Substitutions in a minibinder against Sel1

The target is Sel1 from Stappiaceae, possibly a single domain of the protein: MARYEVHSEELAGFGESQMSADILFQMGLDSACGRNGFTDLVTAHKWFNIAALKGNKAAVQYRKEISDEMTREEIAEAQRSAREWLSMH

The starting binder, 65 residues long, is: QKRKRKMSLRRIRMLIRMYRRQINKYRKMLKSGNGNPEKIRLMLETFRDVVEWLEEKAEEQEKKQ

The site on Sel1 is mostly helical. Target residues F25, L29, A32, C33, Y62 and I66 form a largely hydrophobic surface, with acidic D22, D30, E65 and E69 nearby. The binder lays its first helix across this surface through M14, L15, M18, Y19 and Q22, while its second helix reaches target Q26, C33 and R35.

All structures and binding outcomes here are computed, and none has been measured. Each variant is built on and compared with the template, meaning the best design so far, and its substitutions carry forward only if it becomes the new template.

1. Introducing Q1→G and M18→D into the binder lowers its predicted affinity for Sel1. The variant cannot be placed reliably on the target, so only the old contacts can be read. Binder Q1 has no lasting contact, whereas M18 lies against target L29, Y62, E65 and I66. A carboxylate among hydrophobic side chains and beside a glutamate is the likelier problem.

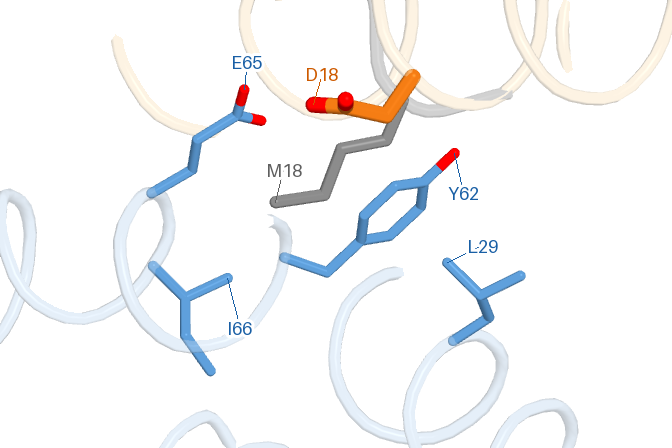
Binder M18→D laid onto the template's pose near target L29, Y62, E65 and I66, with the old side chain gray, the new one orange and target residues blue. Here and below, any dashes link polar atoms that lie close in one sampled model; the description keeps to bonds found in a majority of the models.

2. The variant with R10→K, Q22→K and K39→M is predicted to bind worse, and its position on the target is uncertain. In the template, binder R10 forms a salt bridge with target E69, and binder Q22 rests against target F25, L29 and Y62, hydrogen bonding to the tyrosine. Binder K39 has no steady partner. A charge at position 22 may suit those nonpolar neighbors poorly, though the change at 10 could contribute.

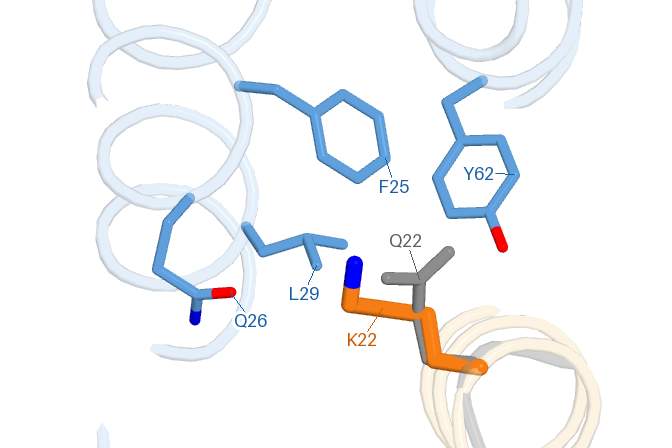
Binder Q22→K laid onto the template's pose, with target F25, Q26, L29 and Y62.

3. Together, Q22→K, K39→Y and D49→E are computed to be unfavorable. Again no dependable complex emerges. Binder K39 has no stable contact to lose, and D49 only grazes target R35. Since binder R10 is intact this time, suspicion falls on the shared lysine at 22, although neither variant isolates it.

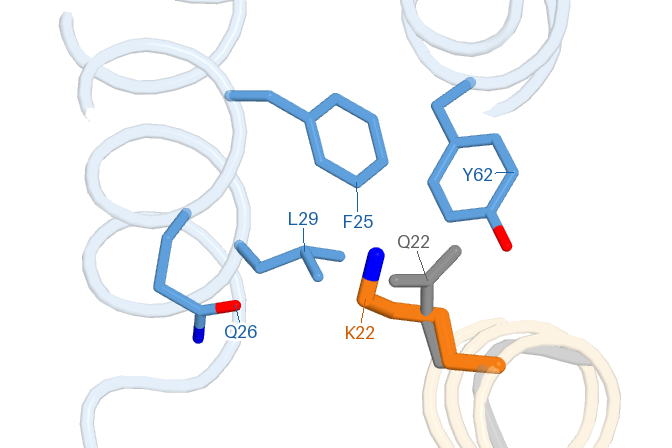
This variant's Q22→K, overlaid on the template's pose beside target F25, Q26, L29 and Y62.

4. Introducing M18→A alone greatly raises predicted affinity, and this variant becomes the template. Alanine keeps contact with target L29 and Y62 but no longer reaches E65 or I66. The binder shifts: its M14 now meets target Y62, its Y19 hydrogen bonds to the backbone of target D30, and its Q22 to target Q26. The salt bridge from binder R10 to target E69 is lost. Methionine was probably propping the helix away from a better fit.

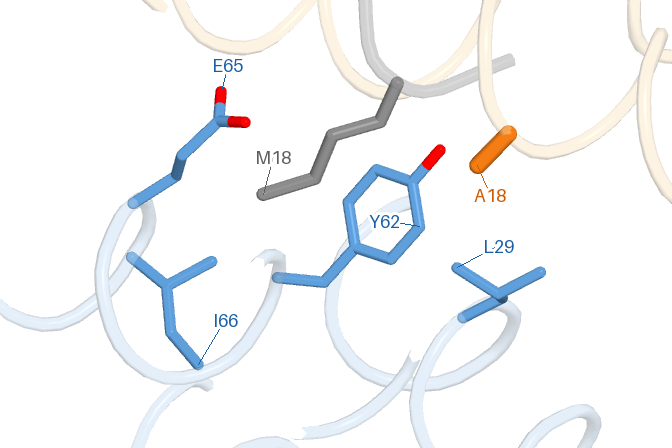
Binder M18→A with target L29, Y62, E65 and I66.

5. The variant with S8→M, R11→K and K25→R is predicted to bind far worse. Binder R11 lies against target L41 and pairs with target E69, whereas lysine only hydrogen bonds to target T39. Binder position 25 keeps its salt bridge to target D22, and position 8 loses just a glancing contact. Losing the arginine at 11 is therefore the most plausible cause.

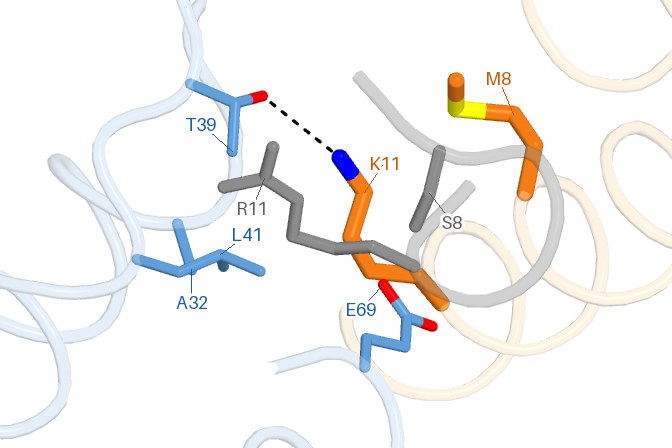
Binder R11→K and S8→M with target A32, T39, L41 and E69.

6. The combination S8→H, M14→A and Y19→S is modelled as strongly unfavorable. Binder Y19 lies against target L29 and C33, with hydrogen bonds to target D30 and the L29 backbone, while serine scarcely reaches L29. Alanine at binder 14 keeps target Y62 but gives up E65 and I66, and position 8 stays marginal. The binder shifts, probably because two substantial interface side chains are shortened at once.

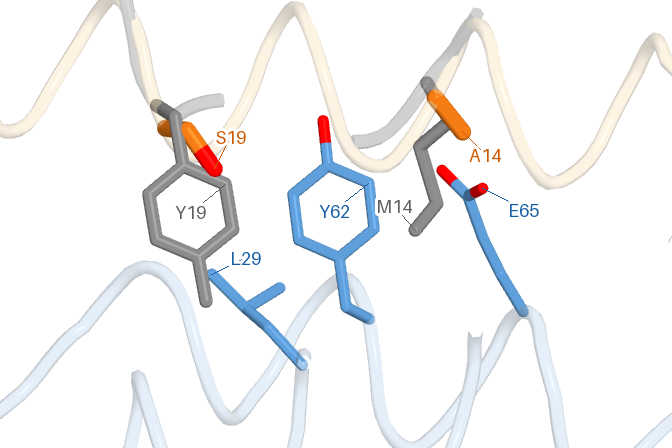
Binder Y19→S and M14→A with target L29, Y62 and E65, the old binder laid onto the new pose.

7. Introducing S8→T and T46→Y raises predicted affinity, and both join M18→A in the template. On the binder's second helix, T46 has no steady contact, but tyrosine reaches target D30, resting on it and forming a hydrogen bond. Binder position 8 still only grazes target E69, though nearby R5 gains contacts with target L41, E69 and E74. Some first-helix packing is lost. The tyrosine's reach is an attractive explanation, but the loop may share the credit.

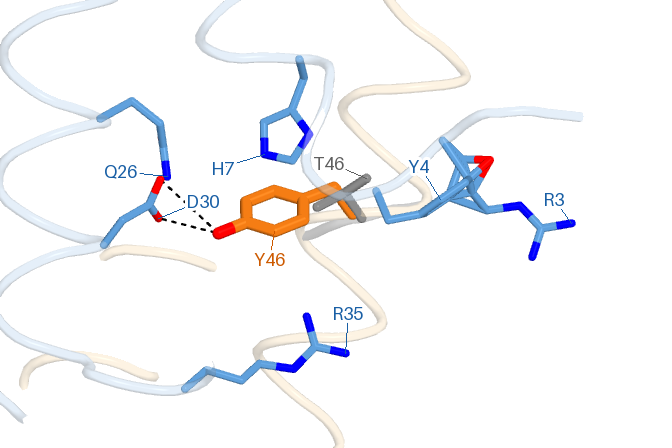
Binder T46→Y with target H7, Q26, D30 and R35, the old binder laid onto the new pose.

8. The variant with M14→K, Q22→F and K25→A is expected to bind worse. Phenylalanine lies against target F25, Q26 and L29 but cannot keep the hydrogen bond to Q26. Alanine removes the salt bridge to target D22, and lysine at binder 14 loses target I66. The binder also shifts, and its Y46 stops packing against target D30. Any of the three substitutions could be responsible.

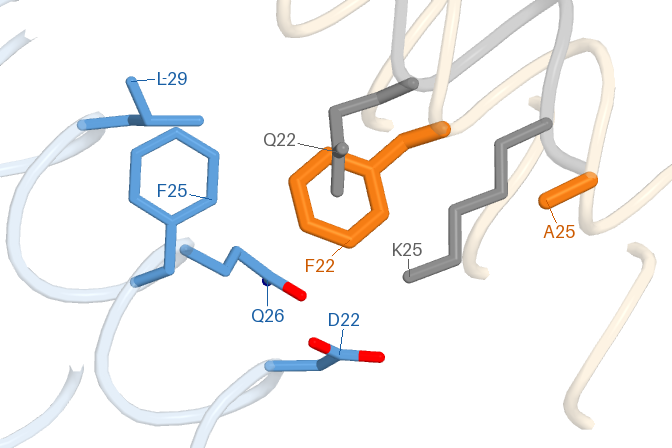
Binder Q22→F and K25→A with target D22, F25, Q26 and L29.

9. For L15→S, N36→T and L42→W, the predicted effect is unfavorable. Binder positions 36 and 42 make no sustained contact before or after. Binder L15, however, covers target A32 and C33, and serine only brushes C33. Replacing that hydrophobic cover with a small polar group is the likely cost.

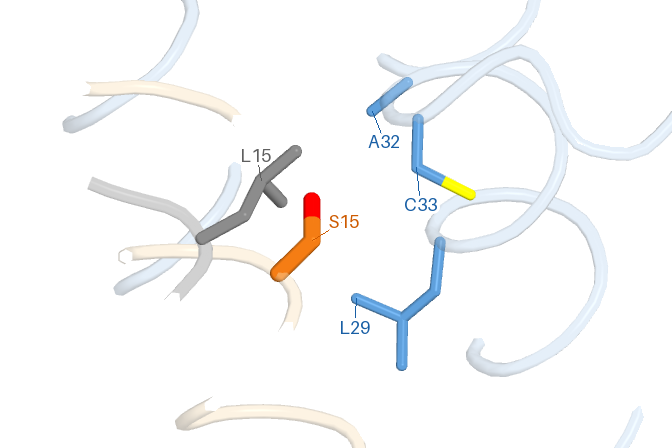
Binder L15→S with target L29, A32 and C33.

10. Introducing T8→M, M14→I and L42→I leaves predicted affinity about the same, so the template stays. Isoleucine at binder 14 retains target Y62 and E65 but not I66, the one at 42 meets target V6, and the methionine finds no steady partner. Binder R5 loses its contacts with target L41, E69 and E74, while binder M7, R11 and Y19 gain others. Either these changes offset each other or the lost contacts matter little.

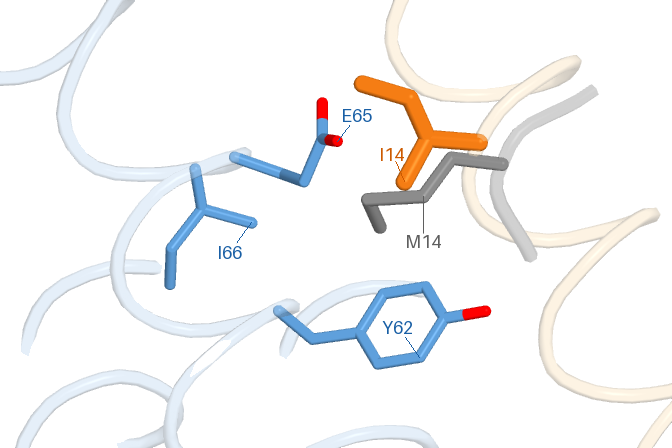
Binder M14→I with target Y62, E65 and I66.

11. The variant with A18→W and Y46→Q is predicted to bind far worse. Tryptophan reaches target L29, F48, Y62 and I66 and hydrogen bonds to E65. Yet binder M14 loses target Y62, and binder Y19 its bond to the backbone of target D30. Glutamine at binder 46 also lets go of D30. Bulk at 18 seems to win contacts at its neighbors' expense, although its effect cannot be separated from the loss of Y46.

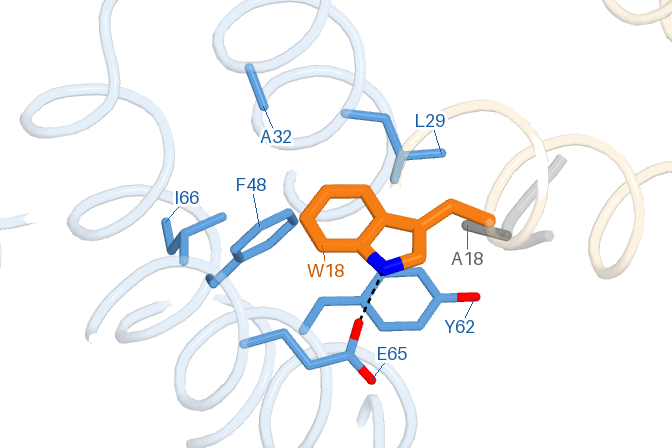
Binder A18→W with target L29, A32, F48, Y62, E65 and I66.

12. M14→V has essentially no computed effect on binding and is not carried forward. Like isoleucine, valine keeps target Y62 and E65 and loses I66, while binder R10 gains a salt bridge to target E65. A shorter hydrophobic side chain appears sufficient here.

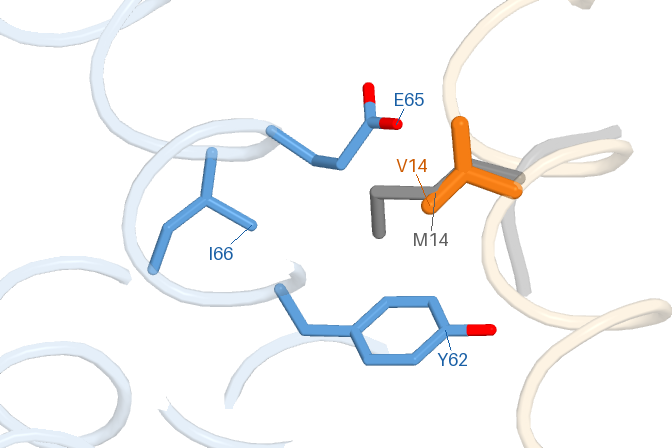
Binder M14→V with target Y62, E65 and I66.

13. Introducing R10→Y and Y19→M sharply lowers predicted affinity. Methionine still touches target L29, but with no hydroxyl it loses the hydrogen bonds to target L29 and D30. Binder position 10 trades a salt bridge with target D68 for a faint contact with E65, and binder R17 no longer pairs with that glutamate. Hydrophobic contact alone may be insufficient at 19, though the lost charge pairs could also matter.

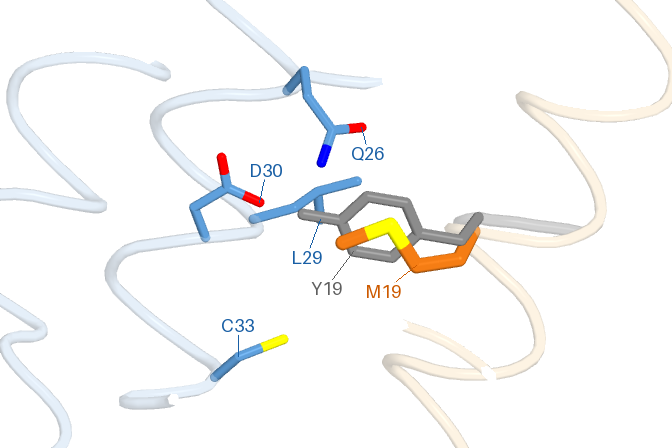
Binder Y19→M with target Q26, L29, D30 and C33.

14. The L15→F variant is predicted to bind far worse. The ring keeps target A32 and C33 and adds L29, and some new contacts appear elsewhere. However, binder Y19 loses its bond to the backbone of target L29, and binder M14 and R17 part from target I66 and E65, respectively. The cost belongs to this one substitution, probably because the ring is too bulky to sit here without disturbing its neighbors.

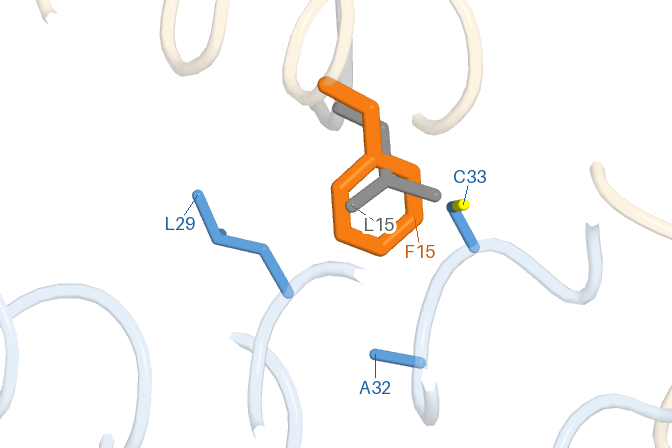
Binder L15→F with target L29, A32 and C33.

15. Together, R5→Q, Y19→W and K25→H are computed to be strongly unfavorable. Tryptophan spreads over target Q26, L29, D30 and C33 but makes none of the tyrosine's hydrogen bonds. Glutamine at binder 5 touches only target F38, giving up the salt bridge to E74, and histidine at 25 hardly reaches target D22. The wider packing apparently cannot make up for polar interactions lost at all three positions.

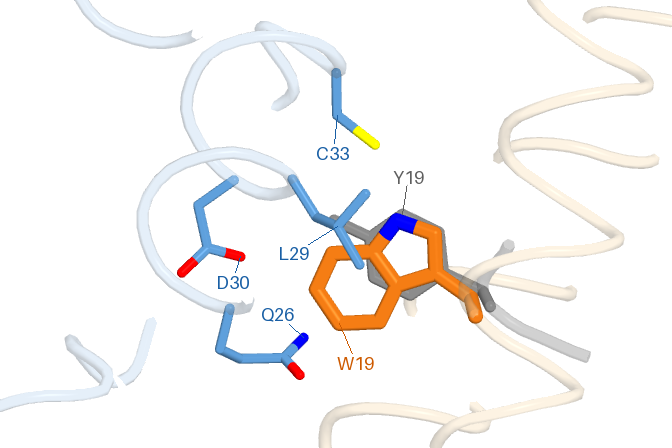
Binder Y19→W with target Q26, L29, D30 and C33.

16. Introducing Y19→N and Y46→S lowers predicted affinity. Asparagine hydrogen bonds to target Q26 instead of L29 and D30, and serine has no lasting contact. Neither position now holds target D30, which suggests that a polar group needs the reach of a tyrosine to do that job.

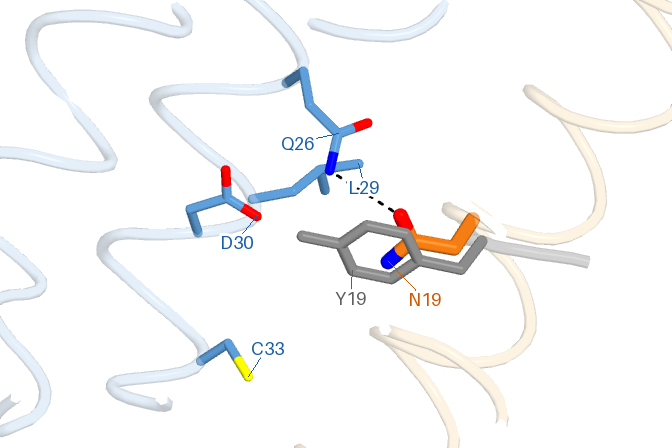
Binder Y19→N with target Q26, L29, D30 and C33.

17. The K39→P variant is expected to bind about as well, and the template is unchanged. Proline touches target E10, where lysine had no steady contact, and binder M29 meets target F14, with no evident benefit. Position 39 lies near the start of the second helix, where proline is usually easier to accommodate than in the middle.

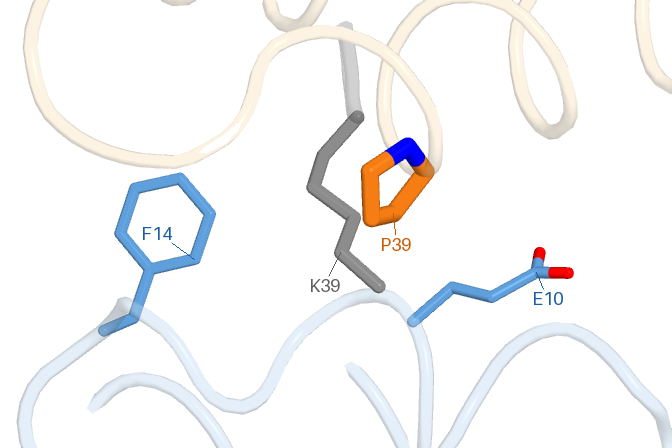
Binder K39→P with target E10 and F14.

18. The combination K6→P, Q22→V and M43→K is predicted to be favorable, and all three enter the template. Valine gives up the hydrogen bond to target Q26 but rests against both F25 and Q26. Binder Y19 and Y26 gain packing against target C33 and Q26, respectively. The proline has no steady contact, and the lysine only skims target H7, E10 and Q26. A compact nonpolar residue at 22 may fit better, though a stiffer loop or the lysine's placement could also help.

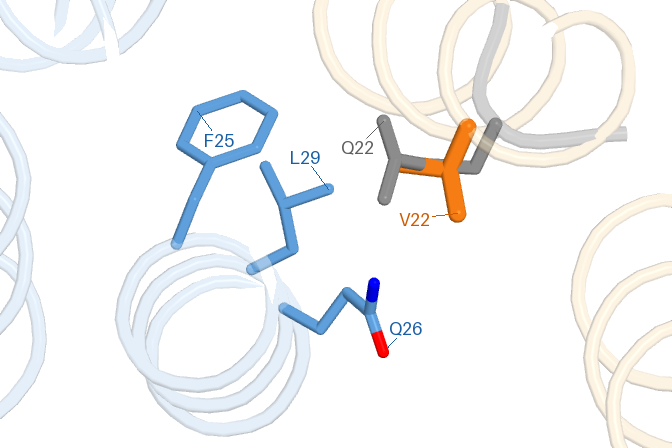
Binder Q22→V with target F25, Q26 and L29.

19. Introducing A18→L and K43→E greatly lowers predicted affinity, and the complex is too uncertain to read new contacts from. Leucine restores bulk where alanine sits against target L29 and Y62, echoing methionine and tryptophan. Glutamate at binder 43 could also be repelled by target E10, so crowding is a likely but unproven cause.

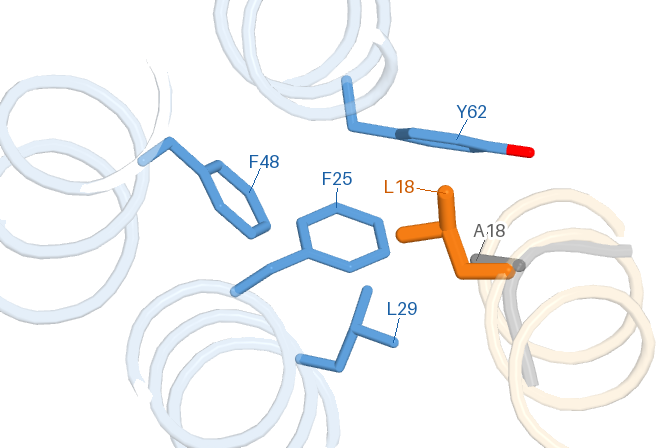
Binder A18→L laid onto the template's pose, with target F25, L29, F48 and Y62.

The best design is variant 18, which carries K6→P, S8→T, M18→A, Q22→V, M43→K and T46→Y. Its interface is modelled with confidence, and it is predicted to bind far better than the starting binder.

Its sequence is: QKRKRPMTLRRIRMLIRAYRRVINKYRKMLKSGNGNPEKIRLKLEYFRDVVEWLEEKAEEQEKKQ

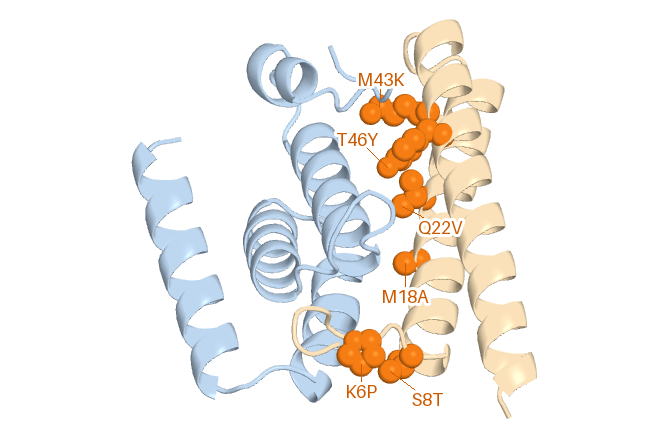
The whole final complex, with Sel1 pale blue, the binder pale orange and the side chains that differ from the start as orange spheres.

Against this site, the predictions favor a helix seated closely over target L29 and Y62, with alanine at binder position 18. That is the only gain traced to a single substitution. At binder 15 they favor leucine over target A32 and C33, while binder 14 accepts methionine, isoleucine or valine against target Y62. Tyrosines at binder 19 and 46 combine packing with hydrogen bonds around target D30, and valine at binder 22 suits target F25 and Q26, although these three preferences rest on combined substitutions.

Around this core, the predictions favor basic residues facing the target's acidic ones: binder R5, R11, R17 and K25 pair with target E74, E69, E65 and D22, respectively, though the R5 pairing appears replaceable. On the binder, they argue against bulk or negative charge at 18, phenylalanine or serine at 15, lysine at 11 or 22, and replacing Y19 or Y46. A larger side chain that touches more of Sel1 tends to be a poor trade in these models when it costs the hydrogen bonds of binder Y19.